Scientist: The target is an ArsR family transcriptional regulator from Halobacteria: MSSDQNTGNEDPIQAAEAEWKASTTALERVKQVSEQTTTTEPVSEIATEALVSEPTARKHLNALVEIGTVTKTTESGTTKYSRDDDQLLYQRIRTLASEHSRETLIDEIQDLKQRLDELKTEYDAVSPETVVTDLSTDAVESDWEAVAEWQTVERDLHIAQAAINYERAREIGRATE

The starting design is a 68-residue minibinder: GREEIEELEEAFEEFLDEQAERVIAVARKLIAEGSEEGSEQASELFALFFRAVRKLRRRFPEFVERLQ

Predicted complex (target, then binder):
Amino acid sequence: MSSDQNTGNEDPIQAAEAEWKASTTALERVKQVSEQTTTTEPVSEIATEALVSEPTARKHLNALVEIGTVTKTTESGTTKYSRDDDQLLYQRIRTLASEHSRETLIDEIQDLKQRLDELKTEYDAVSPETVVTDLSTDAVESDWEAVAEWQTVERDLHIAQAAINYERAREIGRATE
Amino acid sequence: GREEIEELEEAFEEFLDEQAERVIAVARKLIAEGSEEGSEQASELFALFFRAVRKLRRRFPEFVERLQ
Repeated sequence: MSSDQNTGNEDPIQAAEAEWKASTTALERVKQVSEQTTTTEPVSEIATEALVSEPTARKHLNALVEIGTVTKTTESGTTKYSRDDDQLLYQRIRTLASEHSRETLIDEIQDLKQRLDELKTEYDAVSPETVVTDLSTDAVESDWEAVAEWQTVERDLHIAQAAINYERAREIGRATE
Repeated sequence: GREEIEELEEAFEEFLDEQAERVIAVARKLIAEGSEEGSEQASELFALFFRAVRKLRRRFPEFVERLQ
């Protein structure tokens, strides 16, 4: 008996979808999309972005609301969701503030800001999403490596800045005692 | 014209296909490093890519209409 027939060439977009699904769970994809959702979005948009059904997306989003990393709102009878940055990153911010001196954090912030400025200048862009939507037809793998680095630099900068602000708040509280 | 629009649509889809292949290659490198951070970076990159693809597909008909 012959093997099953191949029915056509795999679309590269569908291959990328399969790769993401193969390396993640539905919950992980919903969580990742919600972490990138800075303005409110309905379930249908998040489900499409996370490659899951609407019932699956709703189930996981409501669980993430219970945990406090996602905010749920209702606008004119439509339920929408967005990221809660402070709750999601809170433990990492506290750990960084407790483990590093203010001097070390300031140095890290300066390095991260310099790297961010280099990326913004190189790509003439304000965000990693803008880079992707404005990519030239001759873009290569190293451009995507830079996009991945940009995402990491922005996250690390946010956490480091928040860690300094956390430490300043503790210092102010101590000084007023 | 119509022929020019069809050529633009074809070039646009070829561009997206090429970028998908590059994203897969980069994501695999990140995962192969074997760290949880690398796997998270790969997933983060995929999420950004698909969000961008959806935005580009929504804008492409508007872009074509402006050329007319």

Where do they meet?

Colleague: The binder's first helix runs past target Pro12 to Glu19 and Leu135 to Glu145. Its second helix faces target Trp20, Gln32, Gln36, Glu49, Val132 and Trp144 to Arg155. Every structure and binding verdict here comes from prediction, with nothing measured.

Scientist: I'm considering ordering Q19A. Is it predicted to bind better or worse than the start?

Colleague: Better, so it becomes the best design so far. In the first helix, binder Gln19 lies against target Trp144 and hydrogen-bonds to it. Alanine gives up that bond but still touches the tryptophan. A small nonpolar group may sit comfortably there, though the contacts don't clearly explain the gain.

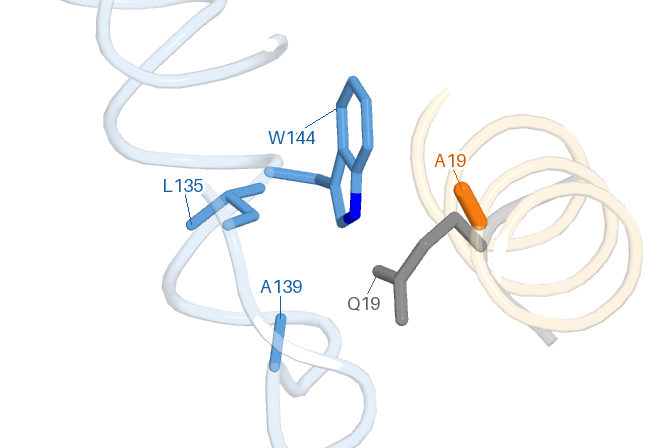
Q19A near target Leu135, Ala139 and Trp144, with the old side chain gray, the new one orange and target residues blue. Only one of the repeated predictions is pictured each time, with dashes for its possible hydrogen bonds; the text goes by what most predictions agree on, which may be fewer bonds.

Scientist: Does adding I24L and F46Y make the modelled binding tighter?

Colleague: No, it is about as tight, and neither is kept. Leucine meets target Ala15, Ala16 and Glu19, just as binder Ile24 does. In the second helix, tyrosine preserves the ring's contacts with target Ala16 and Trp20 but loses Glu19. Both are conservative swaps, which may explain the tie.

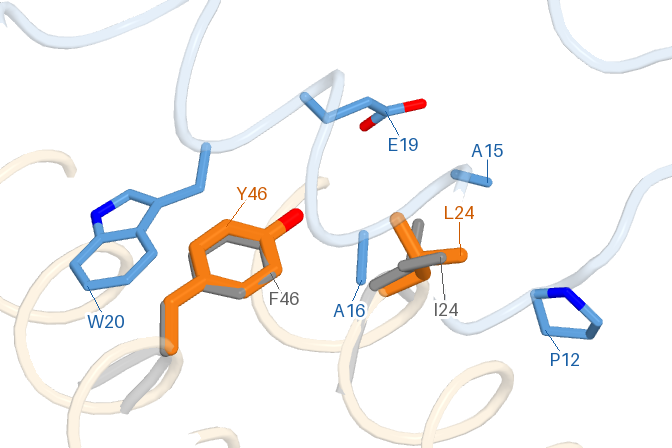
I24L and F46Y beside target Ala15, Ala16, Glu19 and Trp20.

Scientist: True or false: I24L with A47S is expected to outperform the best design so far.

Colleague: False, it is expected to underperform. Binder Ala47 rests against target Trp20 and Gln32. Serine keeps Trp20 and hydrogen-bonds to target Gln36, while binder Leu48 loses its backbone bond to that glutamine. Since position 24 again keeps its partners, I suspect the polar serine, but this step doesn't isolate it.

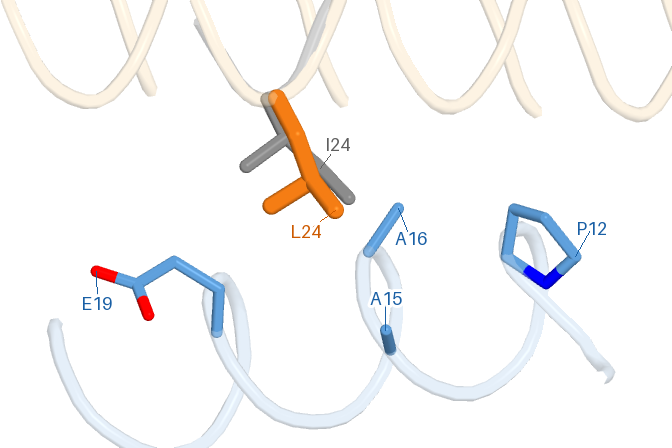
I24L beside target Pro12, Ala15, Ala16 and Glu19.

Scientist: Would R22L be a predicted gain or loss?

Colleague: Neither, so arginine stays. Binder Arg22 hydrogen-bonds to the backbone of target Ala139 and lies along Val140, Glu141 and Trp144. Leucine keeps that packing without the bond, suggesting that the charged tip adds little overall.

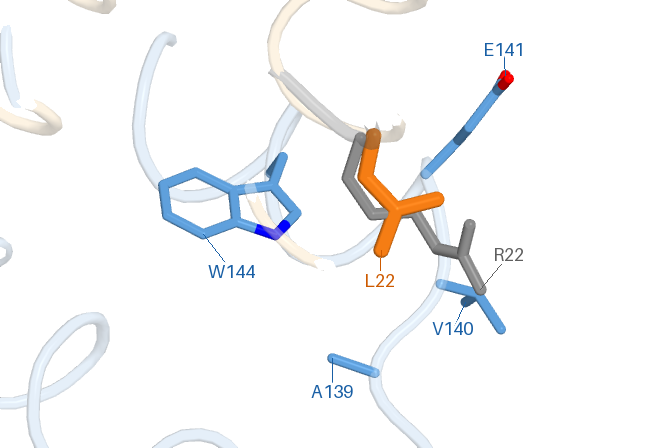
R22L with target Ala139, Val140, Glu141 and Trp144.

Scientist: If I order F15H with A47K, should I expect better or worse binding?

Colleague: Worse; predicted binding drops. Binder Phe15 covers the target loop at Leu135, Ser136 and Thr137, whereas histidine reaches only Leu135. Binder Lys47 touches target Trp20 and Val33 and hydrogen-bonds to Gln36, which loses its backbone bonds with binder Glu44 and Leu48. Both changes bring polarity to nonpolar contacts, so either could be costly.

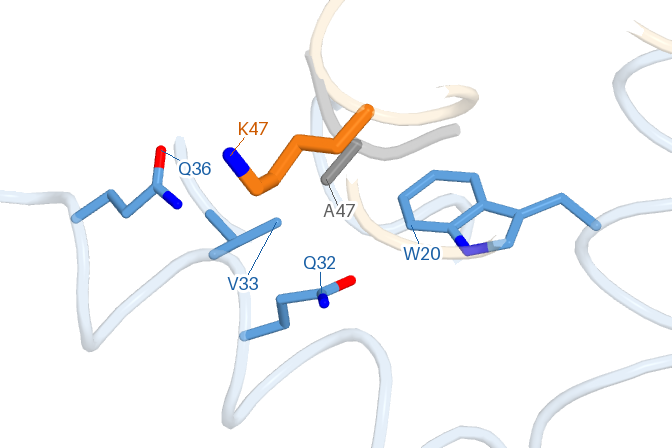
A47K among target Trp20, Gln32, Val33 and Gln36.

Scientist: Is D17N with E21L computed to bind more tightly?

Colleague: No, just as tightly, and the pair is set aside. Both first-helix positions touch target Pro12 before and after. Asparagine removes a negative charge near target Asp11, which might help, but binder Arg51 also loses its salt bridge to target Glu49. These effects may be small, or they may cancel.

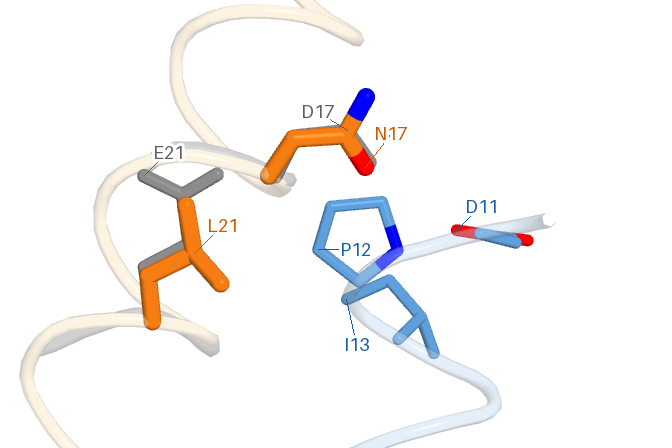
D17N and E21L near target Asp11, Pro12 and Ile13.

Scientist: True or false: R51N would beat the best design so far in the predictions.

Colleague: False, it would fall behind. In the second helix, binder Arg51 lies against target Glu49 and forms a salt bridge with it. The shorter, neutral asparagine offers only a hydrogen bond. This change comes alone, so a long, positive side chain seems valuable opposite that acid.

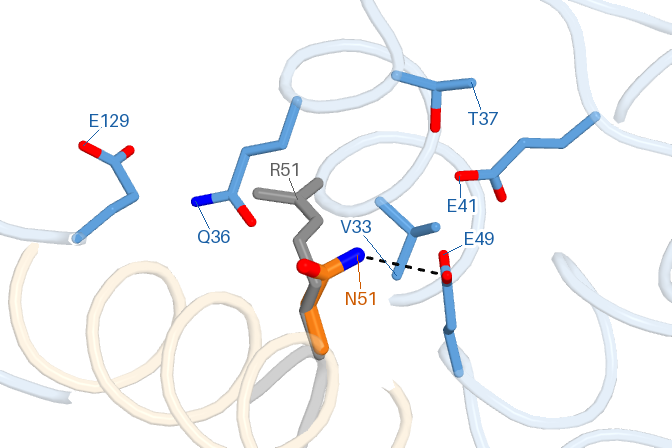
R51N with target Gln36, Glu41, Glu49 and Glu129.

Scientist: Would E37L with S43E be a gain or a loss?

Colleague: A large predicted loss, with no reliable placement of the binder. Beforehand, binder Glu37 has no consistent partner, while Ser43 hydrogen-bonds to target Trp20. A larger, charged glutamate may not fit beside that ring, but I have no trustworthy new contacts to check and can't separate the changes.

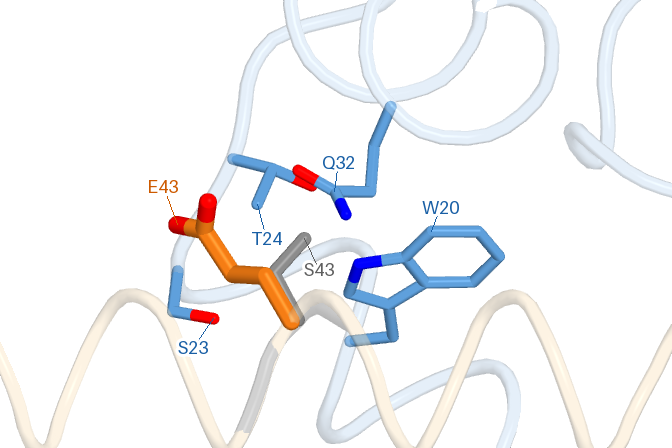
S43E near target Trp20, Ser23, Thr24 and Gln32.

Scientist: Suppose I order R28K with Q41I. Better or worse?

Colleague: Worse; computed binding falls. Binder Arg28 makes a salt bridge with target Glu19, and lysine, though still positive, merely touches it. Binder Gln41 hydrogen-bonds to target Thr152, whereas isoleucine only grazes Ala148 and Thr152. Each helix loses a polar link, and either loss could matter.

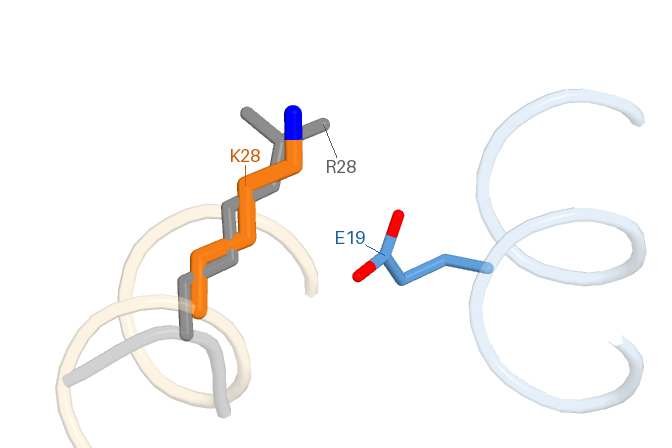
R28K opposite target Glu19.

Scientist: Does I24F with E44L hold the target more tightly?

Colleague: No, far less tightly by prediction, and the bound arrangement becomes too uncertain to read. Phenylalanine may crowd the spot binder Ile24 fills beside target Ala15 and Ala16. Leucine cannot replace binder Glu44's salt bridge to target Arg155, and may suit the neighbouring Gln32 and Gln151 poorly.

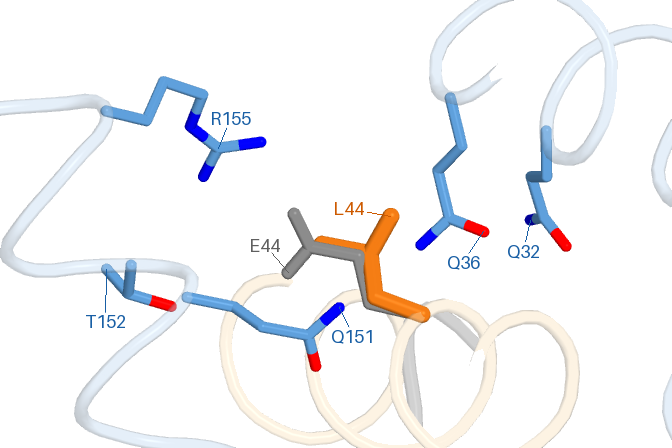
E44L among target Gln32, Gln36, Gln151, Thr152 and Arg155.

Scientist: True or false: E37A with A47F should outperform the best design so far.

Colleague: False, the two are predicted to tie, so neither change stays. Binder position 37 still has no regular partner. Binder Phe47 spreads across target Trp20, Val33, Gln36 and Glu49, but binder Glu44 loses contact with target Gln36 and Gln151. There appears to be room for a ring, perhaps at its neighbours' expense.

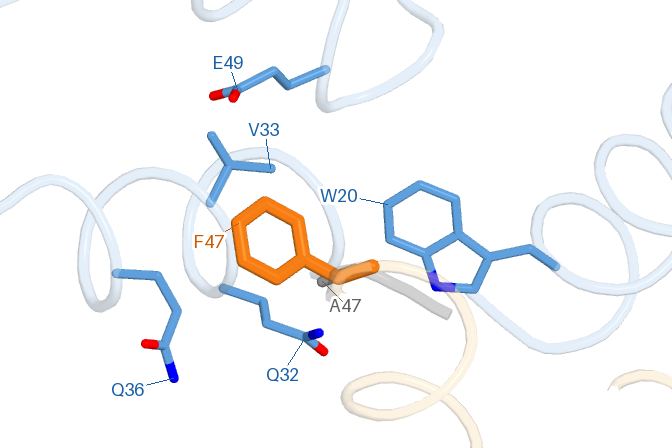
A47F with target Trp20, Gln32, Val33, Gln36 and Glu49.

Scientist: Is F15A with A19E a gain or a loss for modelled binding?

Colleague: A loss. Alanine at binder position 15 no longer holds the target loop from Leu135 to Thr137. Binder Glu19 hydrogen-bonds to target Trp144 but brings another negative charge to an acidic region. The missing ring, the added charge or both could be responsible.

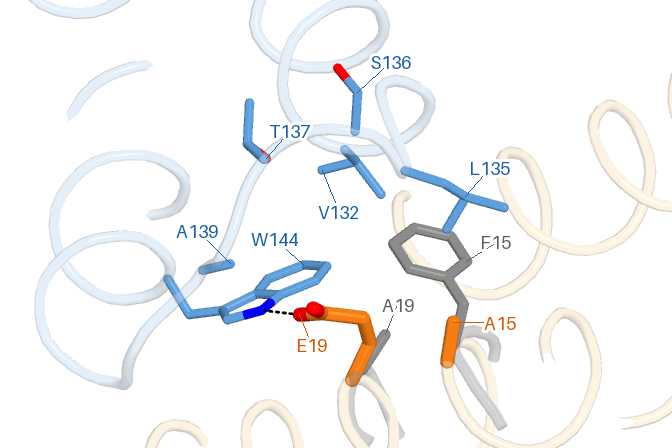
F15A and A19E near target Leu135, Ser136, Thr137 and Trp144.

Scientist: What about ordering F15L with R57K: better or worse?

Colleague: Neither, predicted binding is about the same, and the pair isn't kept. Binder Leu15 loses target Leu135 but retains Ser136 and Thr137, so a sizeable aliphatic group seems able to stand in for the ring. Binder Arg57 only brushes target Ile13, and lysine makes no lasting contact, so probably little is at stake there.

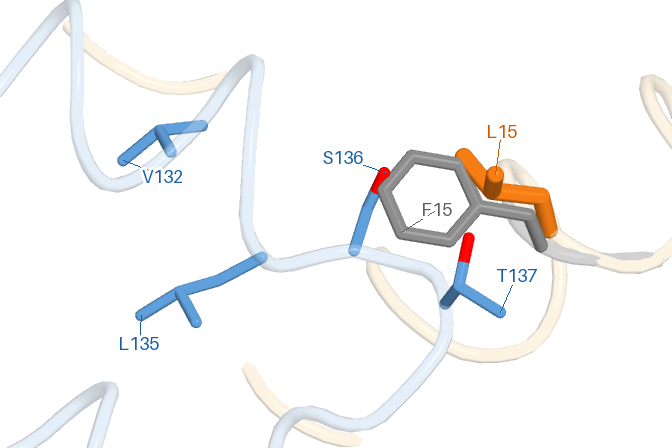
F15L beside target Val132, Leu135, Ser136 and Thr137.

Scientist: Is F15S with F50W expected to bind more tightly?

Colleague: No, much less tightly. Binder Ser15 scarcely reaches target Thr137. Binder Phe50 sits against target Ala16, Glu17, Trp20 and Leu51; tryptophan leaves Ala16 and Trp20, picks up Ile13 and Glu49, and hydrogen-bonds to the backbone of Thr48. Those new contacts apparently can't offset the uncovered loop, the shifted ring or both.

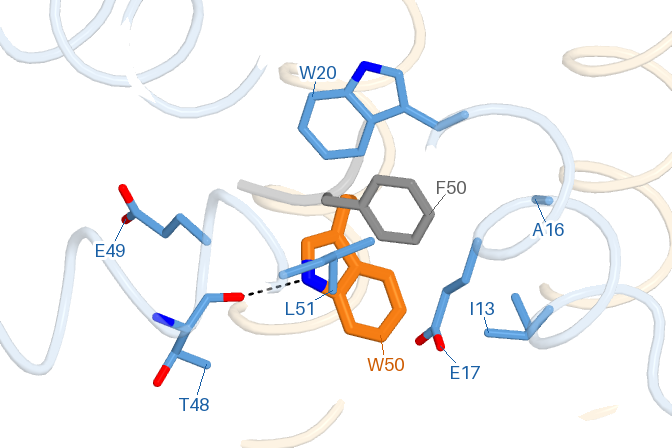
F50W among target Ile13, Ala16, Glu17, Trp20, Thr48, Glu49 and Leu51.

Scientist: True or false: R22A with E44Q would outperform the best design so far.

Colleague: True, it is predicted to, and both changes are carried forward with Q19A. Binder Ala22 retains only the contact with target Trp144. Binder Gln44 trades the salt bridge to target Arg155 for a hydrogen bond and adds a backbone bond with Gln151. Meanwhile, binder Glu40 gains salt bridges to target Arg92 and Arg155. This rearranged polar network may explain the gain, though neither change is tested alone.

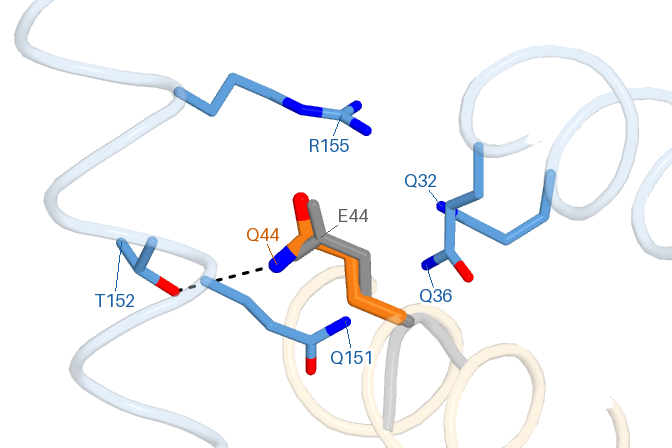
E44Q among target Gln32, Gln36, Gln151, Thr152 and Arg155.

Scientist: On that design, would A19Q with A47I be a gain or a loss?

Colleague: A predicted gain, and both are kept. Binder Gln19 returns, along with its hydrogen bond to target Trp144. Binder Ala47 touches only target Trp20 in this background, whereas isoleucine also reaches Gln32, Val33 and Gln36. Because alanine ranks above glutamine at position 19 in the earlier step, I suspect the isoleucine's fuller packing, but the backgrounds differ and the credit is uncertain.

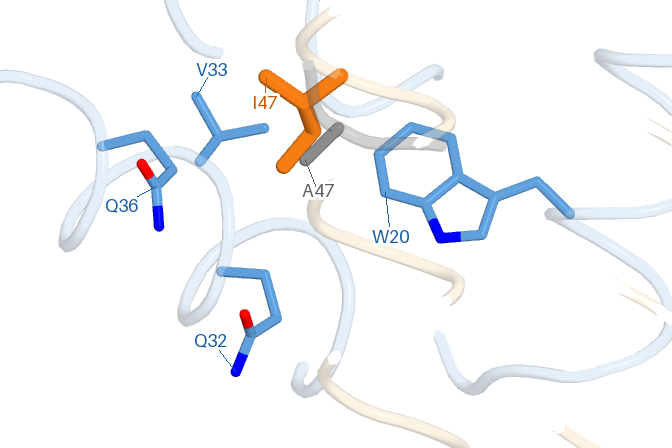
A47I against target Trp20, Gln32, Val33 and Gln36.

Scientist: Which design is best overall?

Colleague: That one. It differs from the start by R22A, E44Q and A47I, is predicted to bind far better, and has a confidently modelled interface. Its sequence is: GREEIEELEEAFEEFLDEQAEAVIAVARKLIAEGSEEGSEQASQLFILFFRAVRKLRRRFPEFVERLQ

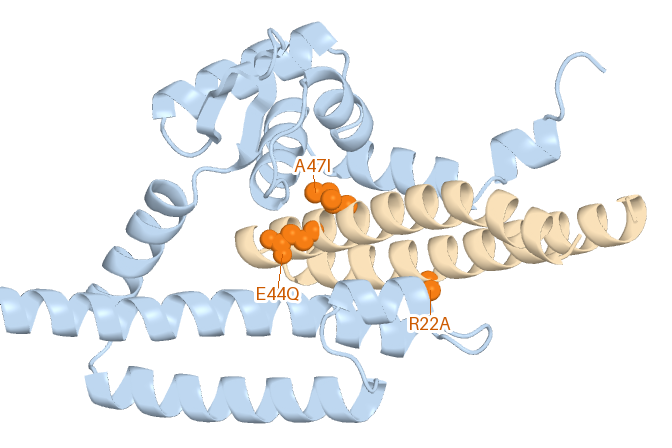
The whole final complex, with the target pale blue, the binder pale orange and the side chains changed by R22A, E44Q and A47I as orange spheres.

Scientist: So what does this target want from a binder?

Colleague: The predictions favor nonpolar packing around target Trp20 and Trp144, bordered by polar links. Binder Phe46, Ile47 and Phe50 cover the former, and Val23, Val26, Leu45 and Phe49 the latter. On the binder, they favor a medium-sized hydrophobe at 47, phenylalanine or leucine at 15, and isoleucine or leucine at 24. Position 22 can be small, and 19 can be alanine or glutamine.

For the polar links, they favor binder Arg51 opposite target Glu49 and glutamine at 44, along with keeping binder Arg28, Gln41 and Ser43 for target Glu19, Thr152 and Trp20, respectively.

They disfavor asparagine at binder position 51. Designs also rank lower with small or polar residues at 15, serine or lysine at 47, bulkier aromatics at 24 or 50, glutamate at 43, or hydrophobes at 41 or 44. Those warnings come from paired changes, so each is less certain on its own.